Engineer: The target is an EthD domain-containing protein from Alphaproteobacteria, with this sequence: MFKAVCLLKRRPGMSFEEFVEYYETNHRKLGEKWLNGPTRYVRRYLHPVNNPVSGETPELDYDVLTEMWFETREAFDVAMAALSRPEAAQEILEDEVKLFDRSKISLCWIEERESDLR

The starting nanobody is: EVQLVESGGGLVQPGGSLRLSCVGSGRGFSNLSVGWYRQAPGQEPEFLARISYALITDYADSVKGRFTISRDLAKSTVYLQMDYLKPEDTAVYYCNAVMVMIALDAWGQGTQVTVSS

Folding the sequences together gives this model.
């Protein structure tokens, strides 16, 4: 299983609630339309916890972790190539401007070390 | 910042060949999908070919079999080999680099290709 994650922040001037609504009603559908062959496509929205020592709720660097899972690295590579095709790239890139702070987008893959709790 | 510089355009007779180069600068160029477009006067830009960081290629039907895209990751360069050129291939050719998931969309300045007897 190959697990990719985008770390994403809403654009300046957008509330968290507006961000979630736009992502789930518009951008999610573009991901479902163009992303080729994921086994999971998940948006994990982050809600910071108030710090009882400082009395403040921190402003996180990211609002959402968008995970895309694939059976293999090769399937991920094929999906990324498909996203870069003109019609897919144009539609997705145009929508990203409406939703994300482009200076704060990060992409990584996940290496897991799982404990045995049996 | 990613910057792209095209070269290799020029005047060629019908049936001839040209090889275009797109040299990328900036960190992470090797992670980008790089492609070629062309635009003739009064026309919409036309997609020609694209090569991913994993060397996966995609071609427009109009150029399949005549154009070949390739990539030298060590030299940060993407090539478009154009064979059996026709007067209809006359256009300005543009290199484009994208990484959709990070909203990156960079373009070169273009290089003129003229196919004329």
């Amino acid at each position: 299983m190959f697990k990719a994650v985008c770390l994403l922040k809403r654009r300046p001037g957008m509330s968290f609630e507006e961000f979630v609504e736009y992502y789930e009603t518009n951008h999610r559908k573009l991901g479902e339309k163009w992303l080729n062959g994921p086994t999971r496509y998940v948006r994990r929205y982050l809600h910071p916890v108030n710090n009882p020592v400082s009395g403040e709720t921190p402003e996180l660097d990211y609002d959402v972790l968008t995970e895309m899972w694939f059976e293999t690295r090769e399937a991920f590579d094929v999906a990324m190539a498909a996203l870069s095709r003109p019609e897919a790239a144009q539609e997705i890139l145009e929508d990203e401007v409406k939703l994300f702070d482009r200076s704060k987008i990060s992409l990584c893959w996940i290496e897991e070390r799982e404990s045995d709790l049996r | 910042e990613v910057q792209l510089v095209e070269s290799g355009g020029g005047l060629v007779q019908p049936g001839g060949s040209l090889r275009l180069s797109c040299v990328g600068s900036g960190r992470g160029f090797s992670n980008l999908s790089v492609g070629w477009y062309r635009q003739a006067p009064g026309q919409e830009p036309e997609f020609l070919a694209r090569i991913s960081y994993a060397l996966i290629t995609d071609y427009a039907d109009s150029v399949k079999g005549r154009f070949t895209i390739s990539r030298d990751l060590a030299k940060s360069t993407v090539y478009l080999q154009m064979d059996y050129l026709k007067p209809e291939d006359t256009a300005v050719y543009y290199c484009n680099a994208v990484m959709v998931m990070i909203a990156l969309d960079a373009w070169g300045q273009g290089t003129q290709v003229t196919v004329s007897s």

Analyst: All structures and outcomes here come from a prediction model, so real binding may differ.

Engineer: Numbering each chain sequentially, the first trial swaps the binder's Ile56 to Val and Asp105 to Trp. Ile56, in CDR2, rests on the target's Asp77, Val78 and Ala81, and Asp105, in CDR3, touches its Leu93. What happens?

Analyst: The modelled interaction gets much weaker, and the binder has no reliable placement. Val may lack reach, or Trp may be too bulky. The starting design remains the template.

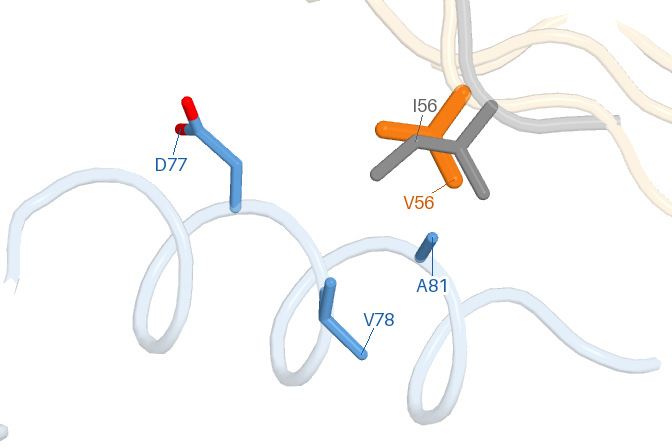
Ile56 to Val beside the target's Asp77, Val78 and Ala81, with the old side chain gray, the new one orange and target residues blue. These views use one predicted model apiece and draw its polar contacts as dashes; only those that persist from model to model count as bonds in the text.

Engineer: What about Ser33 to Thr, in CDR1? The serine hydrogen-bonds to the target's Ser84.

Analyst: Predicted binding falls sharply. Thr keeps the bond and packs against Ser84, but the binder's Arg50 loses its bond to that residue's backbone and sits near the target's Arg85, another positive charge. The added methyl probably disturbs a tight arrangement.

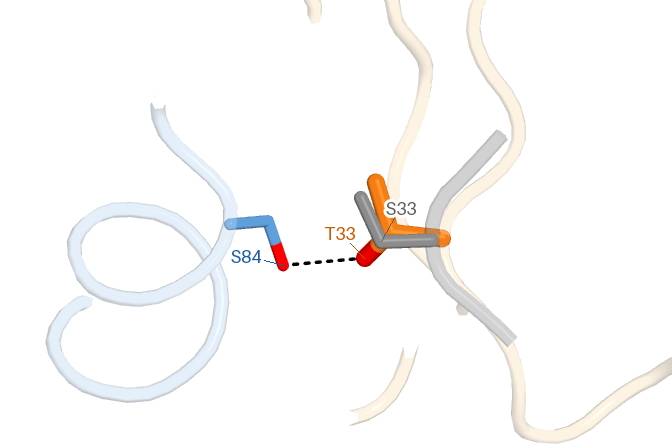
Ser33 to Thr next to the target's Ser84.

Engineer: Next come Tyr53 to Phe and Val100 to Arg. Tyr53, in CDR2, hydrogen-bonds to the target's Asp77 and lies against it and Met80. Val100, in CDR3, contacts the target's Ala89 and Ile92.

Analyst: The pair leaves the modelled interaction far weaker, with an uncertain pose. Phe lacks the hydroxyl for Asp77, while Arg brings a long, charged chain to a nonpolar patch. Either could be responsible.

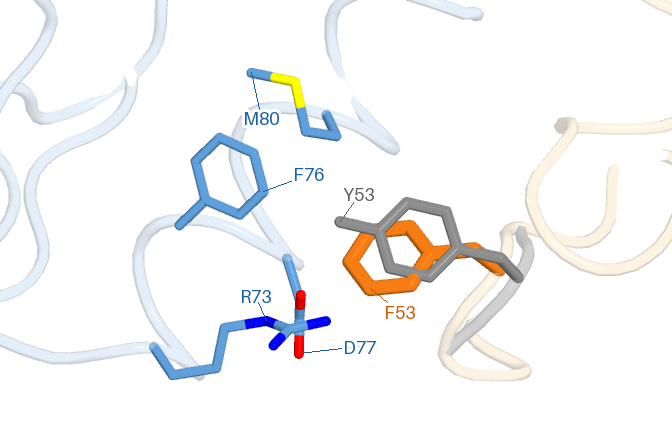
Tyr53 to Phe, overlaid on the template's pose, near the target's Phe76, Asp77 and Met80.

Engineer: And Tyr53 to Trp alone, at that same spot on the target's Asp77 and Met80?

Analyst: That also weakens the modelled interaction greatly, and no dependable pose emerges. Trp can donate a hydrogen bond, but its larger rings hold the donor elsewhere, so shape probably matters here.

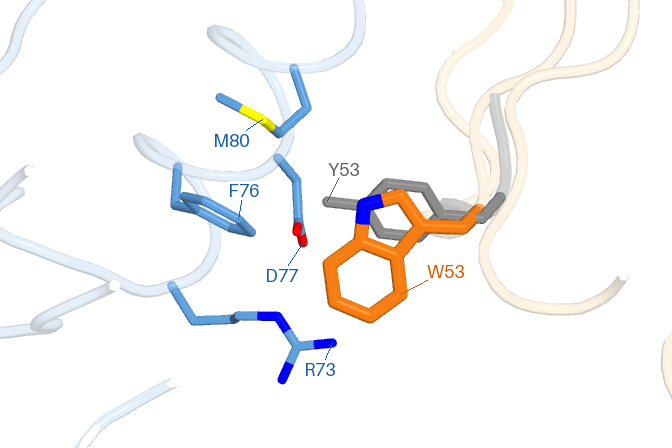
Tyr53 to Trp among the target's Arg73, Phe76, Asp77 and Met80.

Engineer: Take Arg50 to Phe with Ala54 to His, both in CDR2. Arg50 leans on the target's Ser84 and bonds to its backbone, and Ala54 touches its Asp77.

Analyst: Expected binding drops steeply, and the docking becomes unclear. Phe cannot make the arginine's hydrogen bond, and His may crowd Asp77, but their effects can't be separated.

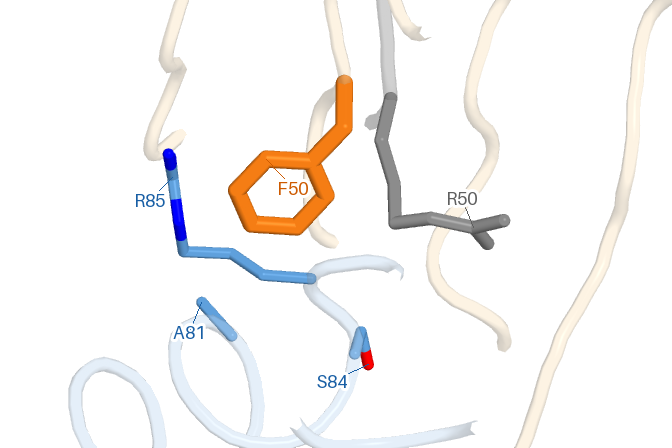
Arg50 to Phe by the target's Ala81, Ser84 and Arg85.

Engineer: How do Asp58 to Phe and Ala103 to Ser fare? Asp58, in CDR2, forms a salt bridge with the target's Arg85. Ala103, in CDR3, sits against the target's Arg102.

Analyst: The modelled interaction gets stronger, and this becomes the template. Phe58 packs against Ala81 and Arg85, while Ser103 hydrogen-bonds to the target's Glu96 and Arg102. The binder's Ile56 no longer touches Asp77. An exposed salt bridge is often worth little, so the new packing and bonds may outweigh it, though neither swap can take sole credit.

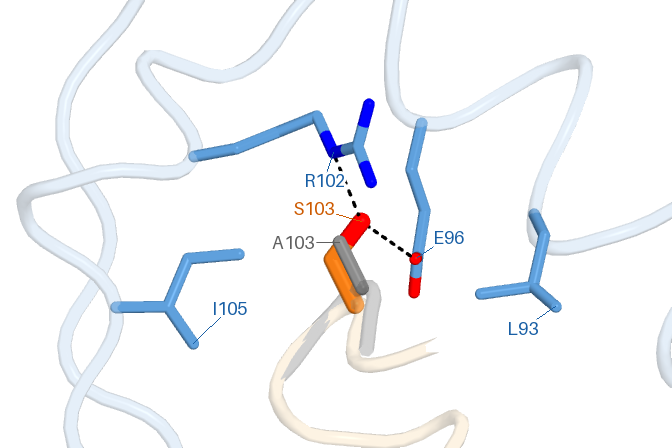
Ala103 to Ser near the target's Glu96 and Arg102.

Engineer: Suppose Phe58 goes back to Asp, along with Met101 to Ser. Phe58 covers the target's Ala81 and Arg85, and Met101, in CDR3, nestles among its Cys6, Met68, Met80, Leu83 and Leu107.

Analyst: A far weaker modelled interaction results. The salt bridge returns, as does Ile56's contact with Asp77, but Ser101 only grazes the target. Leaving that hydrophobic pocket mostly empty is a likely cost, perhaps compounded by losing the ring at 58.

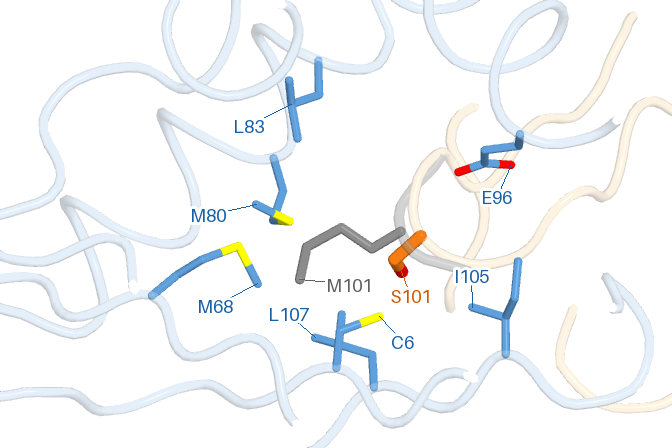
Met101 to Ser amid the target's Cys6, Met68, Met80, Leu83 and Leu107.

Engineer: Now Tyr53 to Ile and Ser103 to Gln. The tyrosine bonds to the target's Asp77 and touches Met80, and the serine bonds to its Glu96 and Arg102.

Analyst: Predicted binding is much poorer, with no trustworthy pose. Ile offers Asp77 no side-chain hydrogen bond, and Gln may be too long to stand in for serine.

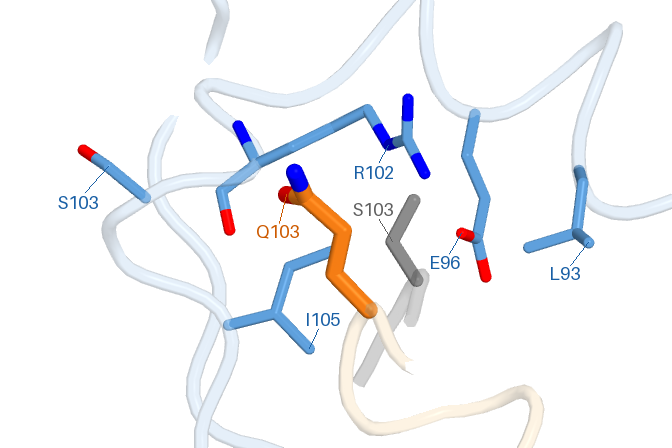
The binder's Ser103 to Gln beside the target's Leu93, Glu96, Arg102 and Ile105.

Engineer: What does Met101 to Leu do by itself, in the pocket formed by the target's Cys6, Met68, Met80, Leu83 and Leu107?

Analyst: It strengthens the modelled interaction and joins the template. Leu touches the same residues, so the contacts alone don't explain the gain. Its branched, less flexible side chain may fill the pocket more snugly.

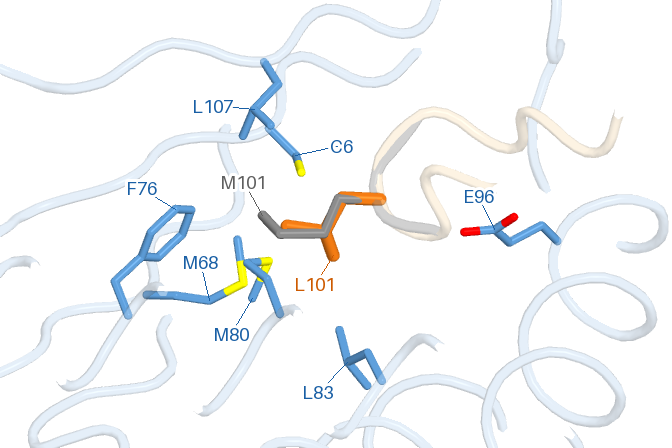
Met101 to Leu surrounded by the target's Cys6, Met68, Met80, Leu83 and Leu107.

Engineer: Then Ile102 to Leu and Asp105 to Glu, both in CDR3. They touch the target's Ile105 and Leu93, respectively.

Analyst: Together they make the modelled interaction stronger, and both are carried forward. Leu102 reaches the target's Ser106 and Leu107 as well as Ile105, while Glu105 stays on Leu93. The broader packing is a plausible reason, but the longer acid may contribute too.

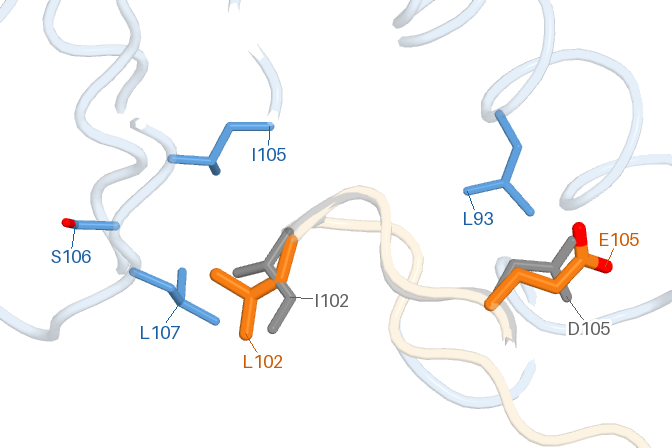
Ile102 to Leu and Asp105 to Glu with the target's Leu93, Ile105, Ser106 and Leu107.

Engineer: Consider Leu102 to Gln with Ser103 to Asn. Leu102 lies along the target's Ile105, Ser106 and Leu107. In this template, Ser103 bonds to the target's Glu96 and packs against it and Arg102.

Analyst: The modelled interaction weakens severely, leaving the pose in doubt. Gln puts a polar amide on a largely oily surface, and Asn may need more room than serine's site allows.

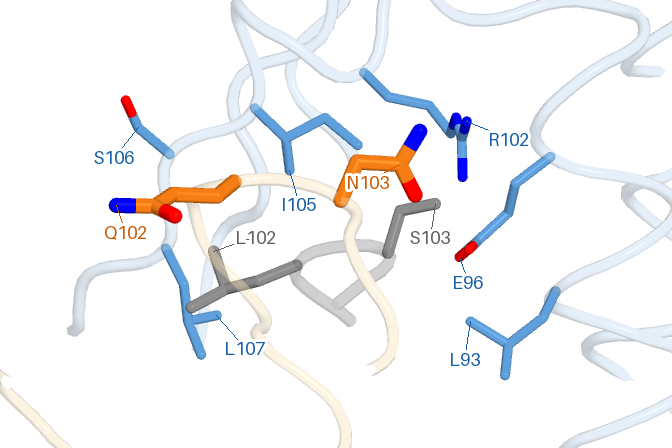
Leu102 to Gln and Ser103 to Asn, overlaid on the template's pose, near the target's Glu96, Arg102, Ile105 and Leu107.

Engineer: What of Val100 to Arg and Leu102 to Tyr? Val100 now contacts the target's Leu83, Ala89 and Ile92, and Leu102 covers its Ile105 through Leu107.

Analyst: There is a large loss in expected binding, and the model finds no convincing placement. Arg at 100 again accompanies a steep fall, which suggests a mismatch with those nonpolar neighbours. It has a partner swap both times, though, and Tyr could be too large.

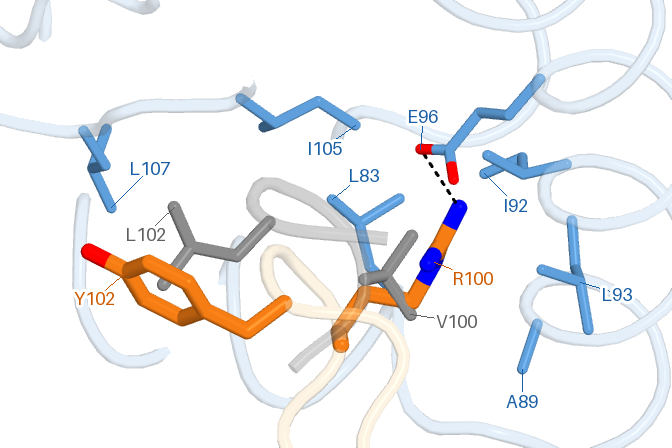
Val100 to Arg and Leu102 to Tyr by the target's Leu83, Ala89, Ile92, Ile105 and Leu107.

Engineer: Another trial pairs Phe58 to Asp with Ser103 to Arg. The ring rests on the target's Ala81 and Arg85, and the serine sits between its Glu96 and Arg102.

Analyst: The modelled interaction comes out far weaker, without a settled pose. Arg might pair with Glu96 in principle, but it also brings bulk and positive charge beside Arg102. Giving up the phenylalanine's packing may add to the loss.

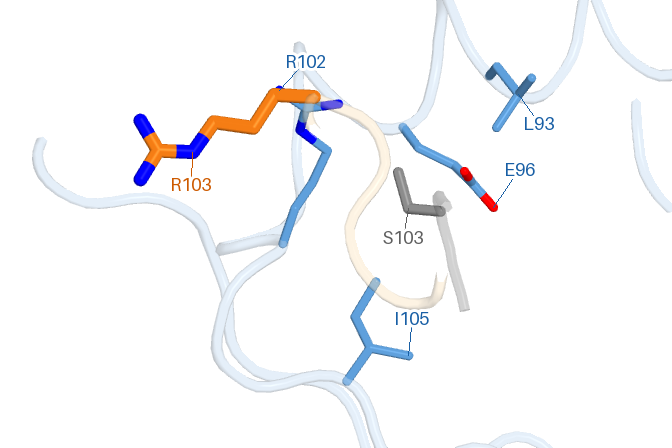
Ser103 to Arg, overlaid on the template's pose, near the target's Glu96 and Arg102.

Engineer: And Leu101 to Met with Ser103 to Ala? The leucine occupies the target's hydrophobic pocket, and the serine bonds to its Glu96.

Analyst: This time the modelled interaction gets weaker. Met keeps the pocket contacts. Ala touches Glu96 and the target's Arg102, with a backbone hydrogen bond to the latter, but loses the bond to Glu96. Leu already outperformed Met on its own, so the missing hydroxyl may not be to blame.

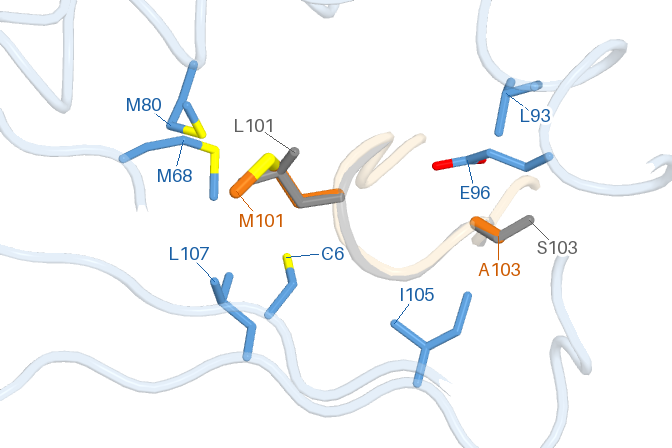
Leu101 to Met and Ser103 to Ala with the target's Cys6, Met68, Met80, Glu96 and Leu107.

Engineer: How about Phe58 to Trp and Val98 to Trp? Phe58 contacts the target's Ala81 and Arg85, and Val98, in CDR3, touches its Ser84.

Analyst: Predicted binding declines heavily, and the binder's position is unresolved. Two large side chains may overcrowd this stretch of the target, particularly near Ser84, which the binder's Ser33 and Arg50 already flank.

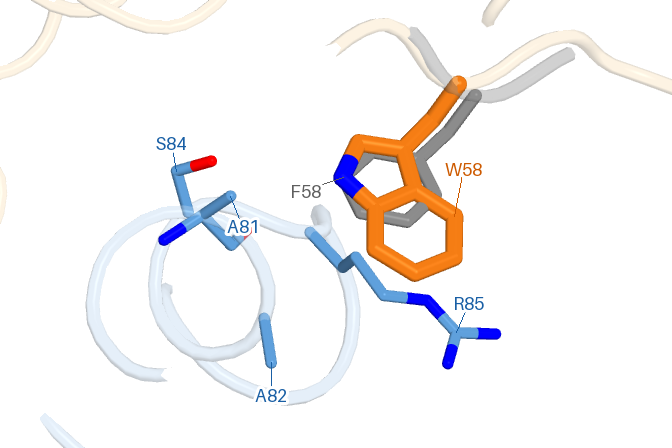
Phe58 to Trp alongside the target's Ala81, Ala82, Ser84 and Arg85.

Engineer: Next are Val100 to Gly and Leu102 to Pro. The valine meets the target's Leu83, Ala89 and Ile92, and the leucine its Ile105, Ser106 and Leu107.

Analyst: They weaken the modelled interaction a great deal. Gly hardly reaches the target, and Pro retains only Ile105. The binder's Leu101 loses Leu107, and Ser103 trades its side-chain bond to Glu96 for other contacts, including Ala89 and Leu93. With flexible Gly and rigid Pro on either side of Leu101, the loop probably changes shape as well as shedding packing.

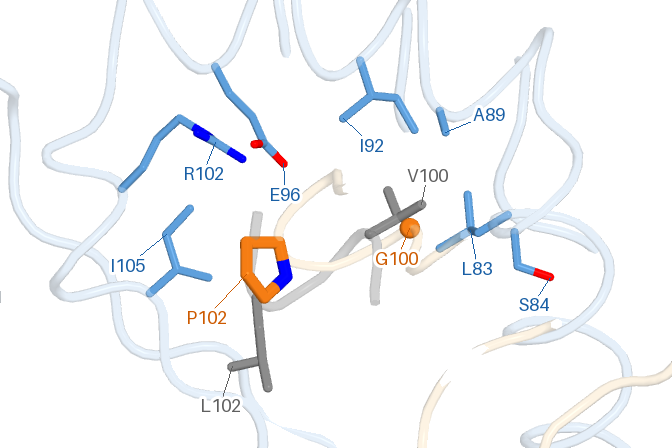
Val100 to Gly and Leu102 to Pro near the target's Leu83, Ala89, Ile92 and Ile105.

Engineer: What about Tyr53 to His and Phe58 to Val? Tyr53 bonds to the target's Asp77 and packs on it and Met80, while Phe58 spans its Ala81 and Arg85.

Analyst: The modelled interaction is weaker. His preserves the hydrogen bond but loses the packing, and Val touches only Arg85. Both smaller side chains cover less of the target, which likely explains the decline.

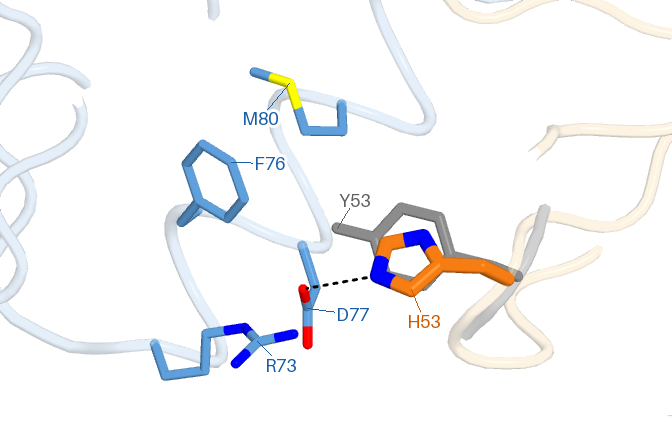
Tyr53 to His among the target's Arg73, Phe76, Asp77 and Met80.

Engineer: Which design comes out best overall?

Analyst: The template carrying Asp58 to Phe, Met101 to Leu, Ile102 to Leu, Ala103 to Ser and Asp105 to Glu. Its modelled interaction is far stronger than the starting design's, and its interface is predicted with confidence.

Its sequence is: EVQLVESGGGLVQPGGSLRLSCVGSGRGFSNLSVGWYRQAPGQEPEFLARISYALITFYADSVKGRFTISRDLAKSTVYLQMDYLKPEDTAVYYCNAVMVLLSLEAWGQGTQVTVSS

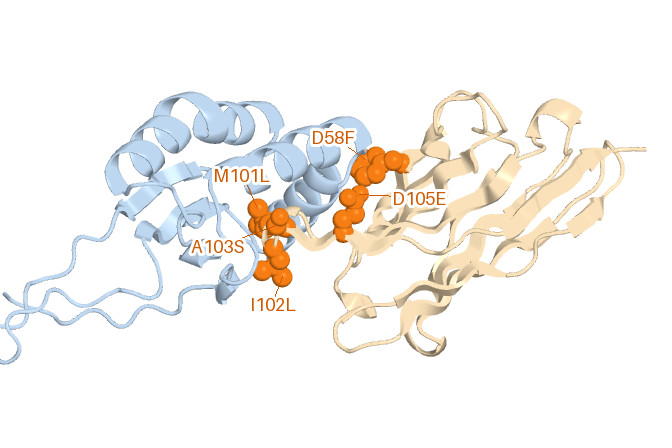
The whole final complex, with the target pale blue, the binder pale orange and the side chains that differ from the start as orange spheres.

Engineer: So what does this target want from a binder?

Analyst: The predictions favor medium-sized hydrophobic side chains in CDR3. Leu101 fills the pocket of the target's Cys6, Met68, Met80, Leu83 and Leu107, flanked by Val100 on Leu83, Ala89 and Ile92, and Leu102 on Ile105 through Leu107. Beside them, a small Ser103 bonds to the target's Glu96, and Glu105 rests on its Leu93.

Along the target's helical face, they favor Tyr53 for both bonding to Asp77 and packing on Met80, Ile56 on Val78 and Ala81, and Phe58 across Ala81 and Arg85. The binder's Ser33, Arg50 and Val98 surround the target's Ser84, and framework Phe47 touches its Pro86.

The predictions argue against Thr at binder position 33 and Trp at 53, each tried alone. Less certainly, since the swaps came in pairs, they disfavor other replacements for Tyr53, tiny or polar residues at 100 through 102, anything larger than Ser at 103, and added bulk near the target's Ser84.